# Fitting a Helical Minibinder to an SLT Domain Protein

A protein surface that mixes exposed hydrophobic groups with charged side chains poses a chemical problem: a binder must cover the former without stripping the latter of water and leaving them unpaired. The site considered here belongs to a transglycosylase SLT domain-containing protein from Gammaproteobacteria, and the binder is a 63-residue miniprotein with three helices.

Target sequence: MNESQISAIATRCAAEHGIPLPILLGVIQVESGDSTWASRYEAHYRWTVNARTGRPLTLTATQARAGRAPDGFPAPDAGEVGYFSTADTEYVHQKTSWGAMQVIGAVAREHGFMHELPMLCDPQYGIDIGARHLARLHDRFGAQHGWAGALDAYNDGTARIERPVDYPHKVARTSPDAKALIFPKPDRAA

Starting binder: METFTDEEIEEMAEAFAKYLFRFPDLGRDDYKEQALDFIKQFATEEDKKLALEVFWKTIEELE

Predicted complex (target, then binder):
């Protein structure tokens, strides 16, 4: 898929989910740049969900390091989703960042995405889910902290001990039109 | 059973609270149930108490 097709998808998703386009384009550039098939296994990611219910089903630190599903970890029900999977496959896929926006598979399950998780590498799906998630983070965290808070929360899903200090700044540097939206000047009212 | 420093427990509890806060349909009973399960991984009652205190403080700051 070429840059103009990715840009067209991002424009529609930004409009649909209420994301300023410069912010969404900035996230895409920071996360993957020119690669829609990027994937990265996040070995320490613990914030998994029950694929059958969409509710929180977190891993302990030991379970995250194990590299395989704990006993009873649910895979999608083949009768419901129309494909076969295993607990180990779901575990690994939920702990992987996928595609243009590097959406982690567990996050896609939070948003009700029930396709095979590698389909997040198709920008039609990956950018839609990434934009949907960013909108939710802005709704949940943005009232006090604006888009900088939403972007910090977008990045936080991969680093529980060390918070990337500079993620909102990285987005602003990559997408200069986003800078004033991420870091607005304070009002000068007395 | 794995042991954690106070700083690690605080970071874990804060991260867990922020994670749960992403789910718009969870209520206070859901938070309570999830927190009581989460603290089972800590070895001592002192560590469990610290985790709960930081968890609820984080939820209150987010609400």
């Amino acid at each position: 898929m070429n840059e103009s097709q990715i840009s067209a998808i991002a424009t529609r998703c930004a409009a649909e989910h209420g994301i300023p386009l410069p912010i969404l384009l900035g996230v895409i550039q920071v996360e993957s740049g020119d690669s829609t098939w990027a994937s990265r296994y996040e070995a320490h990611y613990r914030w998994t969900v029950n694929a059958r219910t969409g509710r929180p089903l977190t891993l302990t630190a030991t379970q995250a390091r194990a590299g395989r599903a704990p006993d009873g970890f649910p895979a999608p029900d083949a009768g419901e989703v129309g494909y076969f999977s295993t607990a180990d496959t779901e575990y690994v896929h939920q702990k992987t960042s996928w595609g243009a926006m590097q959406v982690i598979g567990a996050v896609a399950r939070e948003h009700g995405f029930m396709h095979e998780l590698p389909m997040l590498c198709d920008p039609q799906y990956g950018i839609d889910i990434g934009a949907r998630h960013l909108a939710r983070l802005h709704d949940r965290f943005g009232a006090q902290h604006g888009w900088a808070g939403a972007l910090d929360a977008y990045n936080d899903g991969t680093a529980r001990i060390e918070r990337p200090v500079d993620y909102p700044h990285k987005v602003a540097r990559t997408s200069p039109d986003a800078k004033a939206l991420i870091f607005p000047k304070p009002d000068r009212a007395a | 059973m794995e042991t954690f420093t106070d700083e690690e427990i605080e970071e874990m509890a804060e991260a867990f609270a922020k994670y749960l806060f992403r789910f718009p349909d969870l209520g206070r009973d859901d938070y309570k149930e999830q927190a009581l399960d989460f603290i089972k991984q800590f070895a001592t009652e002192e560590d469990k108490k610290l985790a709960l205190e930081v968890f609820w403080k984080t939820i209150e700051e987010l609400e």

Nothing here has been assayed; all structures and effects on binding are a model's predictions. Each step makes replacements in the template, the best design so far, and is judged against it.

## The first helix and the surface around target Trp47

Step 1 combines F16E with R22Y, and predicted affinity decreases. Binder position 16 trades its contact with target Trp47 for a salt bridge to Arg46, while position 22 gives up a salt bridge to target Glu110 and a hydrogen bond to Tyr45. The binder also shifts, and the new pairing apparently fails to repay these losses.

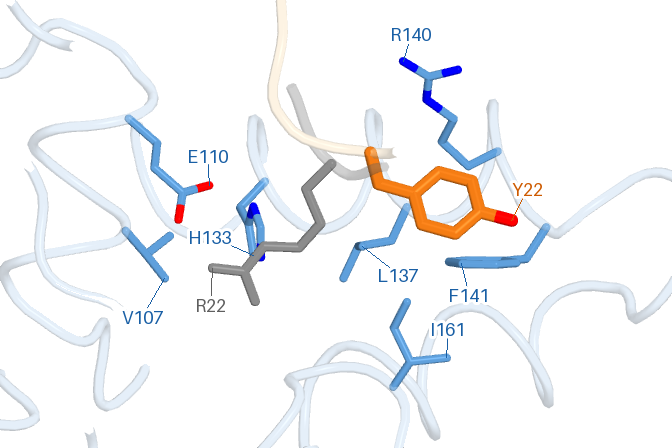
R22Y near target Glu110, His133 and Phe141, with the old side chain gray, the new one orange and target residues blue. Throughout, dashed lines are the polar contacts of just the one model drawn; the text counts only contacts that most of the models share.

In step 2, F16L and L26W give a design predicted to bind much more weakly. Binder Leu16 still touches target Trp47, and the new tryptophan lies against target Arg55 and Pro56. However, hydrogen bonds to target Thr48 and Arg46 disappear, perhaps because accommodating the bulky indole disturbs the fit.

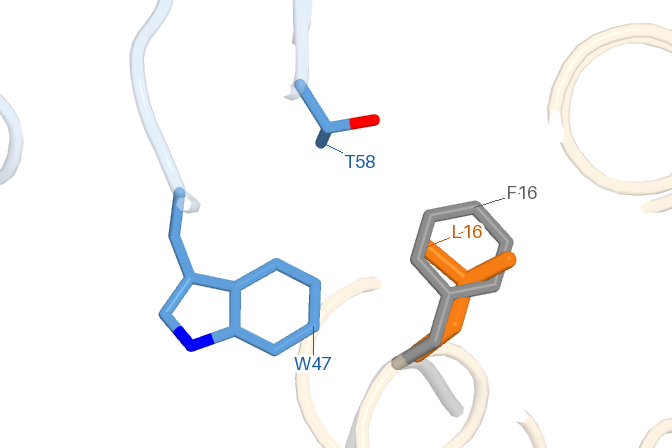
F16L beside target Trp47 and Thr58.

Step 3 pairs F16L with K18Y and is computed to be favorable. Binder Lys18 only grazes the target, whereas Tyr18 rests against target Phe141, Thr158 and Ala159, plausibly because a broad ring covers this patch better than a flexible chain. Binder Glu14 also gains a salt bridge to target Arg160. Both replacements enter the template, so leucine at 16 is unlikely to explain step 2 by itself.

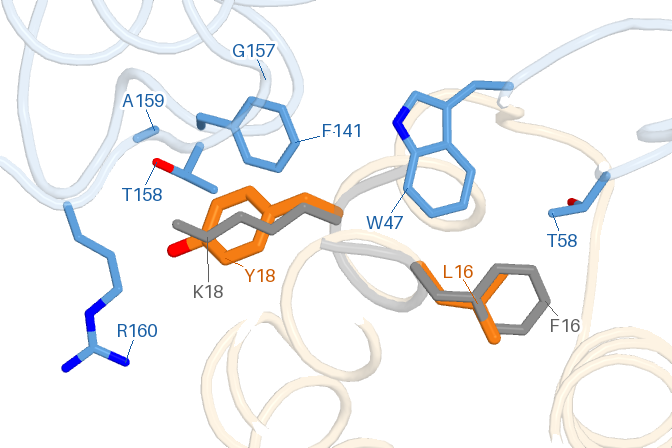
K18Y and F16L with target Trp47, Phe141, Thr158 and Ala159.

With F4I and Y19N in step 4, predicted affinity decreases sharply. Binder Tyr19 spans target Trp47 and Pro56 and hydrogen-bonds to the Thr48 backbone; the shorter asparagine reaches only Trp47. Binder position 4 also loses target Ala61, so either replacement may contribute.

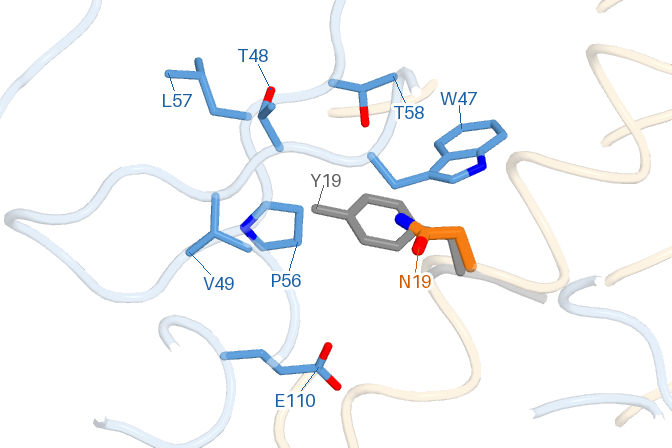
Y19N among target Trp47, Thr48 and Pro56.

## Around the loop between the first and second helices

Step 5, F21Y with F23Y, is computed to be strongly unfavorable. In the template, binder Phe21 lies against target Arg140 and Phe141, and binder Phe23 against target Pro56 and Glu110. Added hydroxyls can be costly to bury, but the variant cannot be placed reliably, so no contacts establish a cause.

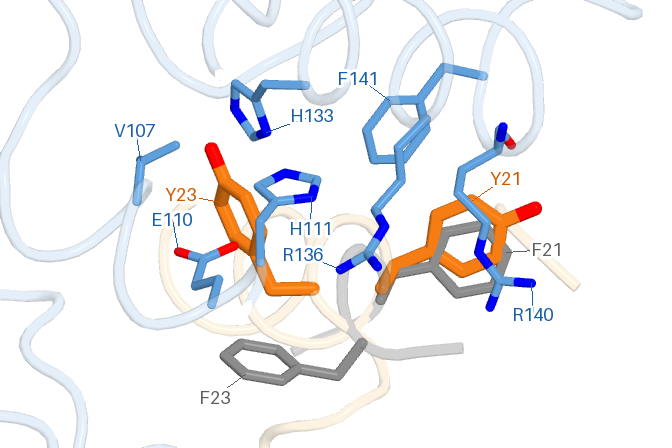
F23Y and F21Y, overlaid on the earlier pose, near target Glu110, Arg140 and Phe141.

Step 6 introduces F21Y and P24D, and the design is predicted to bind far more weakly. Its position on the target is again uncertain. The recurrence casts suspicion on F21Y, although removing binder Pro24, which touches target Arg136 and probably stiffens the loop, could also be responsible.

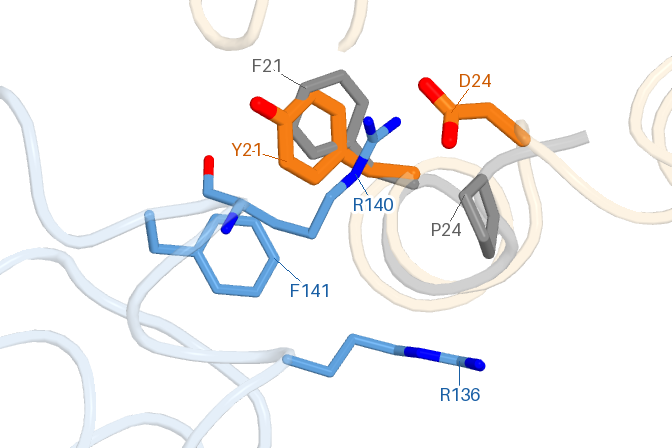
F21Y and P24D, overlaid on the earlier pose, with target Arg136, Arg140 and Phe141.

Step 7 makes Y19F and Q34M, and predicted affinity increases. Each replacement gives up a hydrogen bond to the target backbone. Binder Phe19 now covers target Trp47, Pro56 and Thr58, binder Met34 meets target Pro56, and binder Phe23 gains target Val49. This patch seems to reward nonpolar coverage more than those bonds. Both replacements are carried forward, with their separate contributions unresolved.

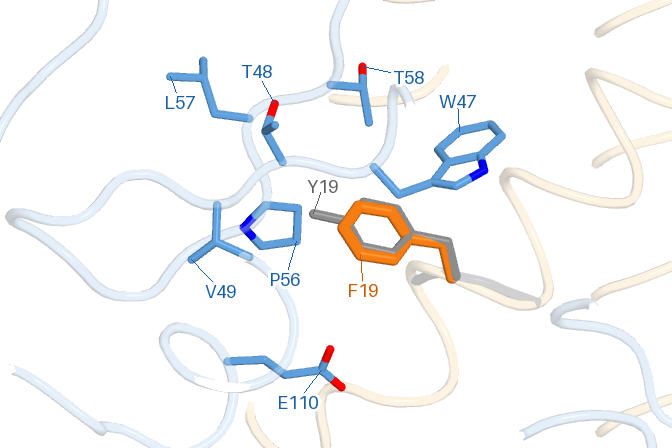
Y19F among target Trp47, Thr48, Pro56 and Thr58.

In step 8, F21V and E61D leave predicted affinity essentially unchanged, and the template stays. Binder Val21 preserves the contacts with target Arg140 and Phe141, including a hydrogen bond from its own backbone to Arg140, which suggests that a ring is dispensable here. Binder position 61 loses its bond to target Gln144 without evident net cost.

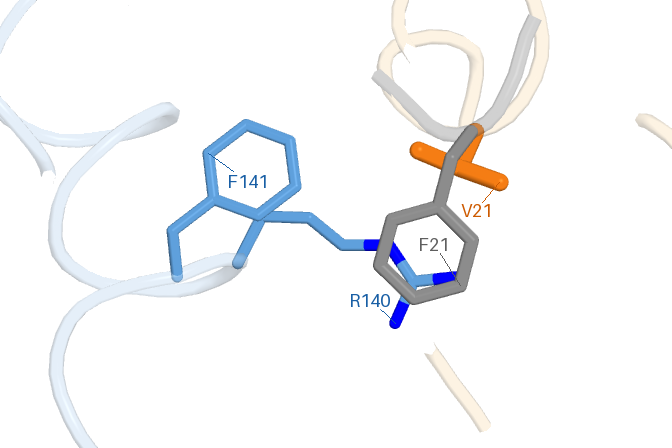
F21V beside target Arg140 and Phe141.

The replacements of step 9, F23Q and D30H, are computed to be highly unfavorable. Binder Gln23 hydrogen-bonds to target Glu110 but no longer reaches Val49, and binder His30 lacks the aspartate's salt bridge to target Arg55. New hydrogen bonds, which must compete with water, probably compensate poorly for lost burial and charge pairing.

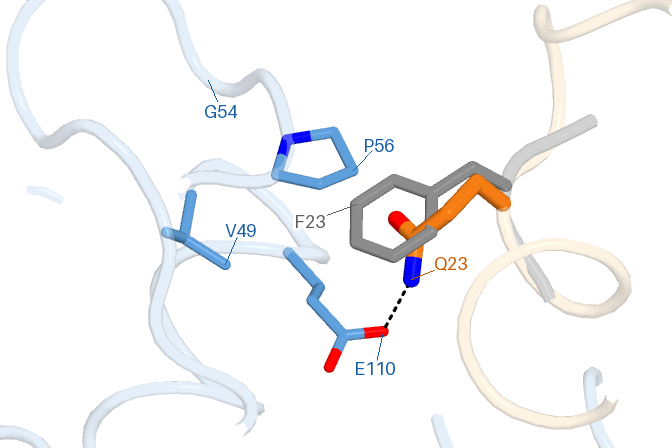
F23Q with target Val49, Pro56 and Glu110.

## The salt bridges and their neighbors

Step 10 brings E14Q and D30E, and the design is predicted to bind about as tightly as the template, which is retained. The salt bridge from binder position 14 to target Arg160 becomes a hydrogen bond, and binder Glu30 scarcely meets target Arg55. Neither bridge appears essential, which points toward F23Q as the likelier liability in step 9.

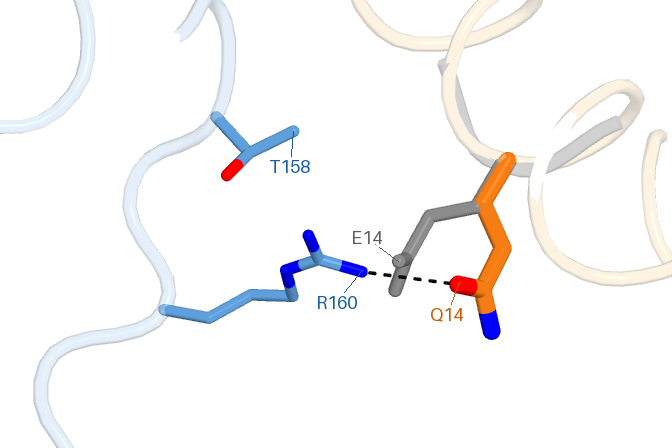
E14Q near target Thr158 and Arg160.

After F21Q and F23I in step 11, predicted affinity decreases. Binder Gln21 keeps target Phe141 but loses Arg140, backbone hydrogen bond included, while binder Ile23 falls short of target Val49. Hydrophobicity without reach may be insufficient at 23, though the polar replacement at 21 could equally matter.

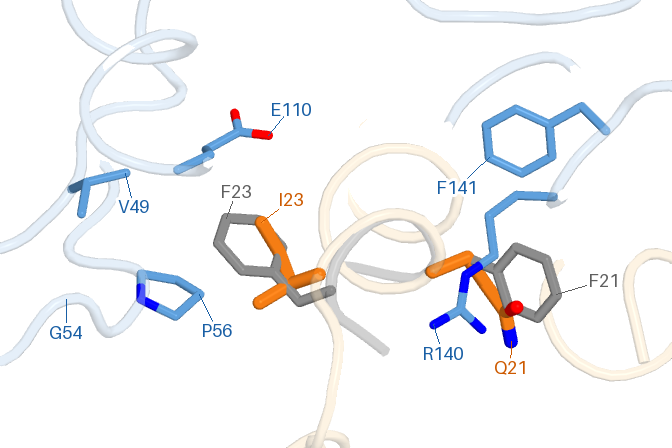
F23I and F21Q with target Val49, Pro56, Arg140 and Phe141.

Step 12, A15V with R22K, is computed to be unfavorable. Binder Val15 still touches target Trp47, and binder Lys22 keeps the salt bridge to target Glu110 along with contacts to His133, Leu137 and Phe141. Apart from binder Phe23 slipping off target Val49, the contacts offer little explanation.

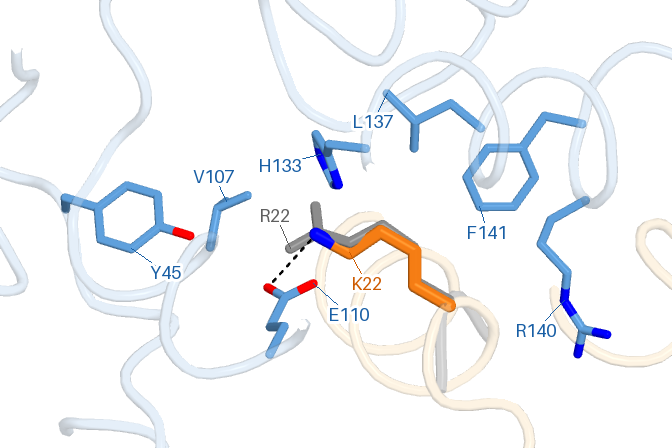
R22K among target Glu110, His133, Leu137 and Phe141.

## The aromatic side chains and the flanking helices

Step 13 combines Y18H and F19N, giving a design predicted to bind more weakly. Binder His18 retains only target Thr158 from the tyrosine's broad footprint, and binder Asn19 retains only target Trp47. These smaller, more polar residues presumably leave both patches less well covered.

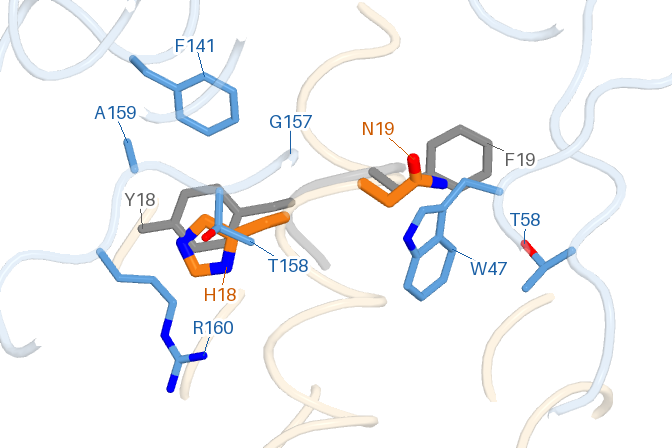
Y18H and F19N with target Trp47, Thr58, Phe141 and Thr158.

In step 14, F19K accompanies Q41A, and predicted affinity decreases greatly. Binder Lys19 forms a salt bridge to target Glu110 but abandons Pro56 and Thr58, while binder Ala41 loses the glutamine's hold on target Thr60 and Ala61. An ion pair seems a poor substitute for the ring, although the loss at 41 may share the blame.

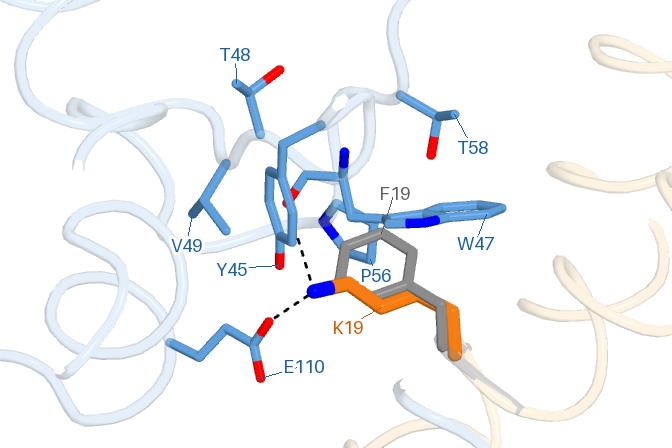
F19K near target Trp47, Pro56, Thr58 and Glu110.

Step 15, Y18K with Q41E, is computed to be roughly neutral, and the template stands. Binder Lys18 touches only target Phe141, while binder Glu41 keeps the glutamine's contacts and adds a salt bridge to target Arg46. That gain may offset a loss at 18, or the tyrosine may matter less than step 3 suggests.

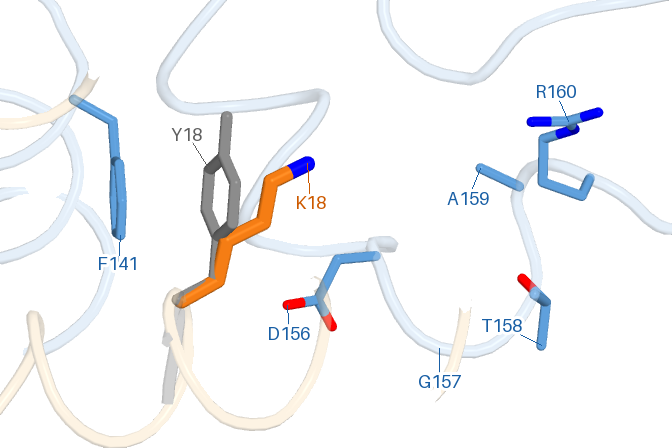
Y18K beside target Phe141, Gly157, Thr158 and Ala159.

With Y18D and E61Y, the design of step 16 is predicted to bind much more weakly. No dependable arrangement of the complex emerges, so any explanation is tentative. A short carboxylate may be ill suited to replace the ring against target Phe141, and binder position 61, whose backbone bonds to target Gln144 in the template, may not accept added bulk.

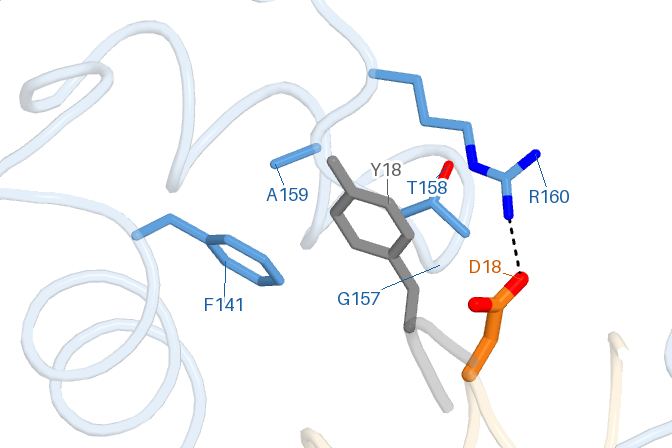
Y18D with target Phe141, Thr158 and Ala159.

Step 17 makes Y18E and F19L, and predicted affinity decreases steeply. Binder Glu18 pairs with target Arg160 but vacates the surface around Phe141, and binder Leu19 touches target Trp47 without reaching Pro56 or Thr58. Binder Arg22 and Phe23 also lose contacts, suggesting that the two replaced rings help seat their neighbors.

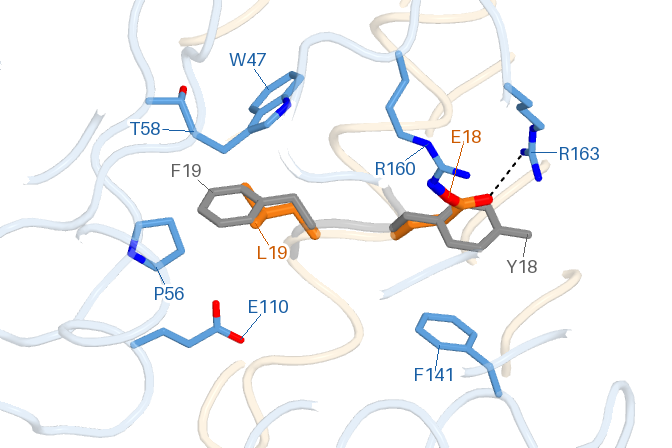
Y18E and F19L among target Trp47, Pro56, Phe141 and Arg160.

Step 18 pairs F23T with M34K and is computed to be unfavorable. Both binder positions leave target Pro56, and the binder adopts a different pose, in which Thr23 hydrogen-bonds to target His145 and binder Lys34 pairs with target Glu162. The original nonpolar side chains probably help define where the binder sits.

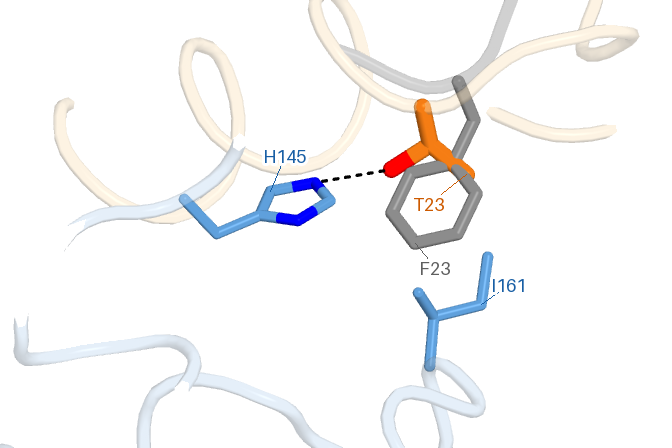
F23T near target His145 and Ile161, with the old binder overlaid on the new pose.

## The interface as a whole

The best design is the template from step 7, carrying F16L, K18Y, Y19F and Q34M. It is predicted to bind far more tightly than the starting binder, and its interface is modelled with confidence.

Final binder: METFTDEEIEEMAEALAYFLFRFPDLGRDDYKEMALDFIKQFATEEDKKLALEVFWKTIEELE

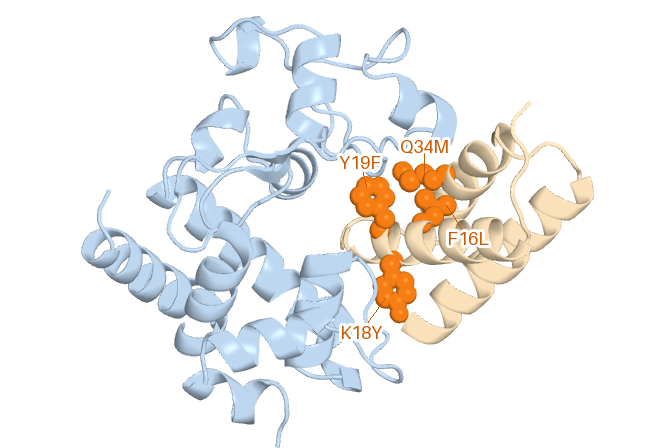
The final complex, with the target pale blue, the binder pale orange and side chains that differ from the start as orange spheres.

The predictions favor a nonpolar cover over target Trp47, Val49 and Pro56, supplied by phenylalanines at binder positions 19 and 23 with support from Leu16 and Met34. Around target Phe141, they favor tyrosine at binder position 18, although lysine is tolerated alongside Q41E, and a nonpolar residue such as phenylalanine or valine at 21. Arginine at 22 remains the best-supported partner for target Glu110, whereas the salt bridges from binder positions 14 and 30 appear more negotiable.

Because the replacements come in pairs, these preferences are inferences. They argue against small or polar residues at 19 and 23, acids at 18, tyrosine at 21 and tryptophan at 26, and more generally against giving up broad nonpolar contact to gain a salt bridge at the same position.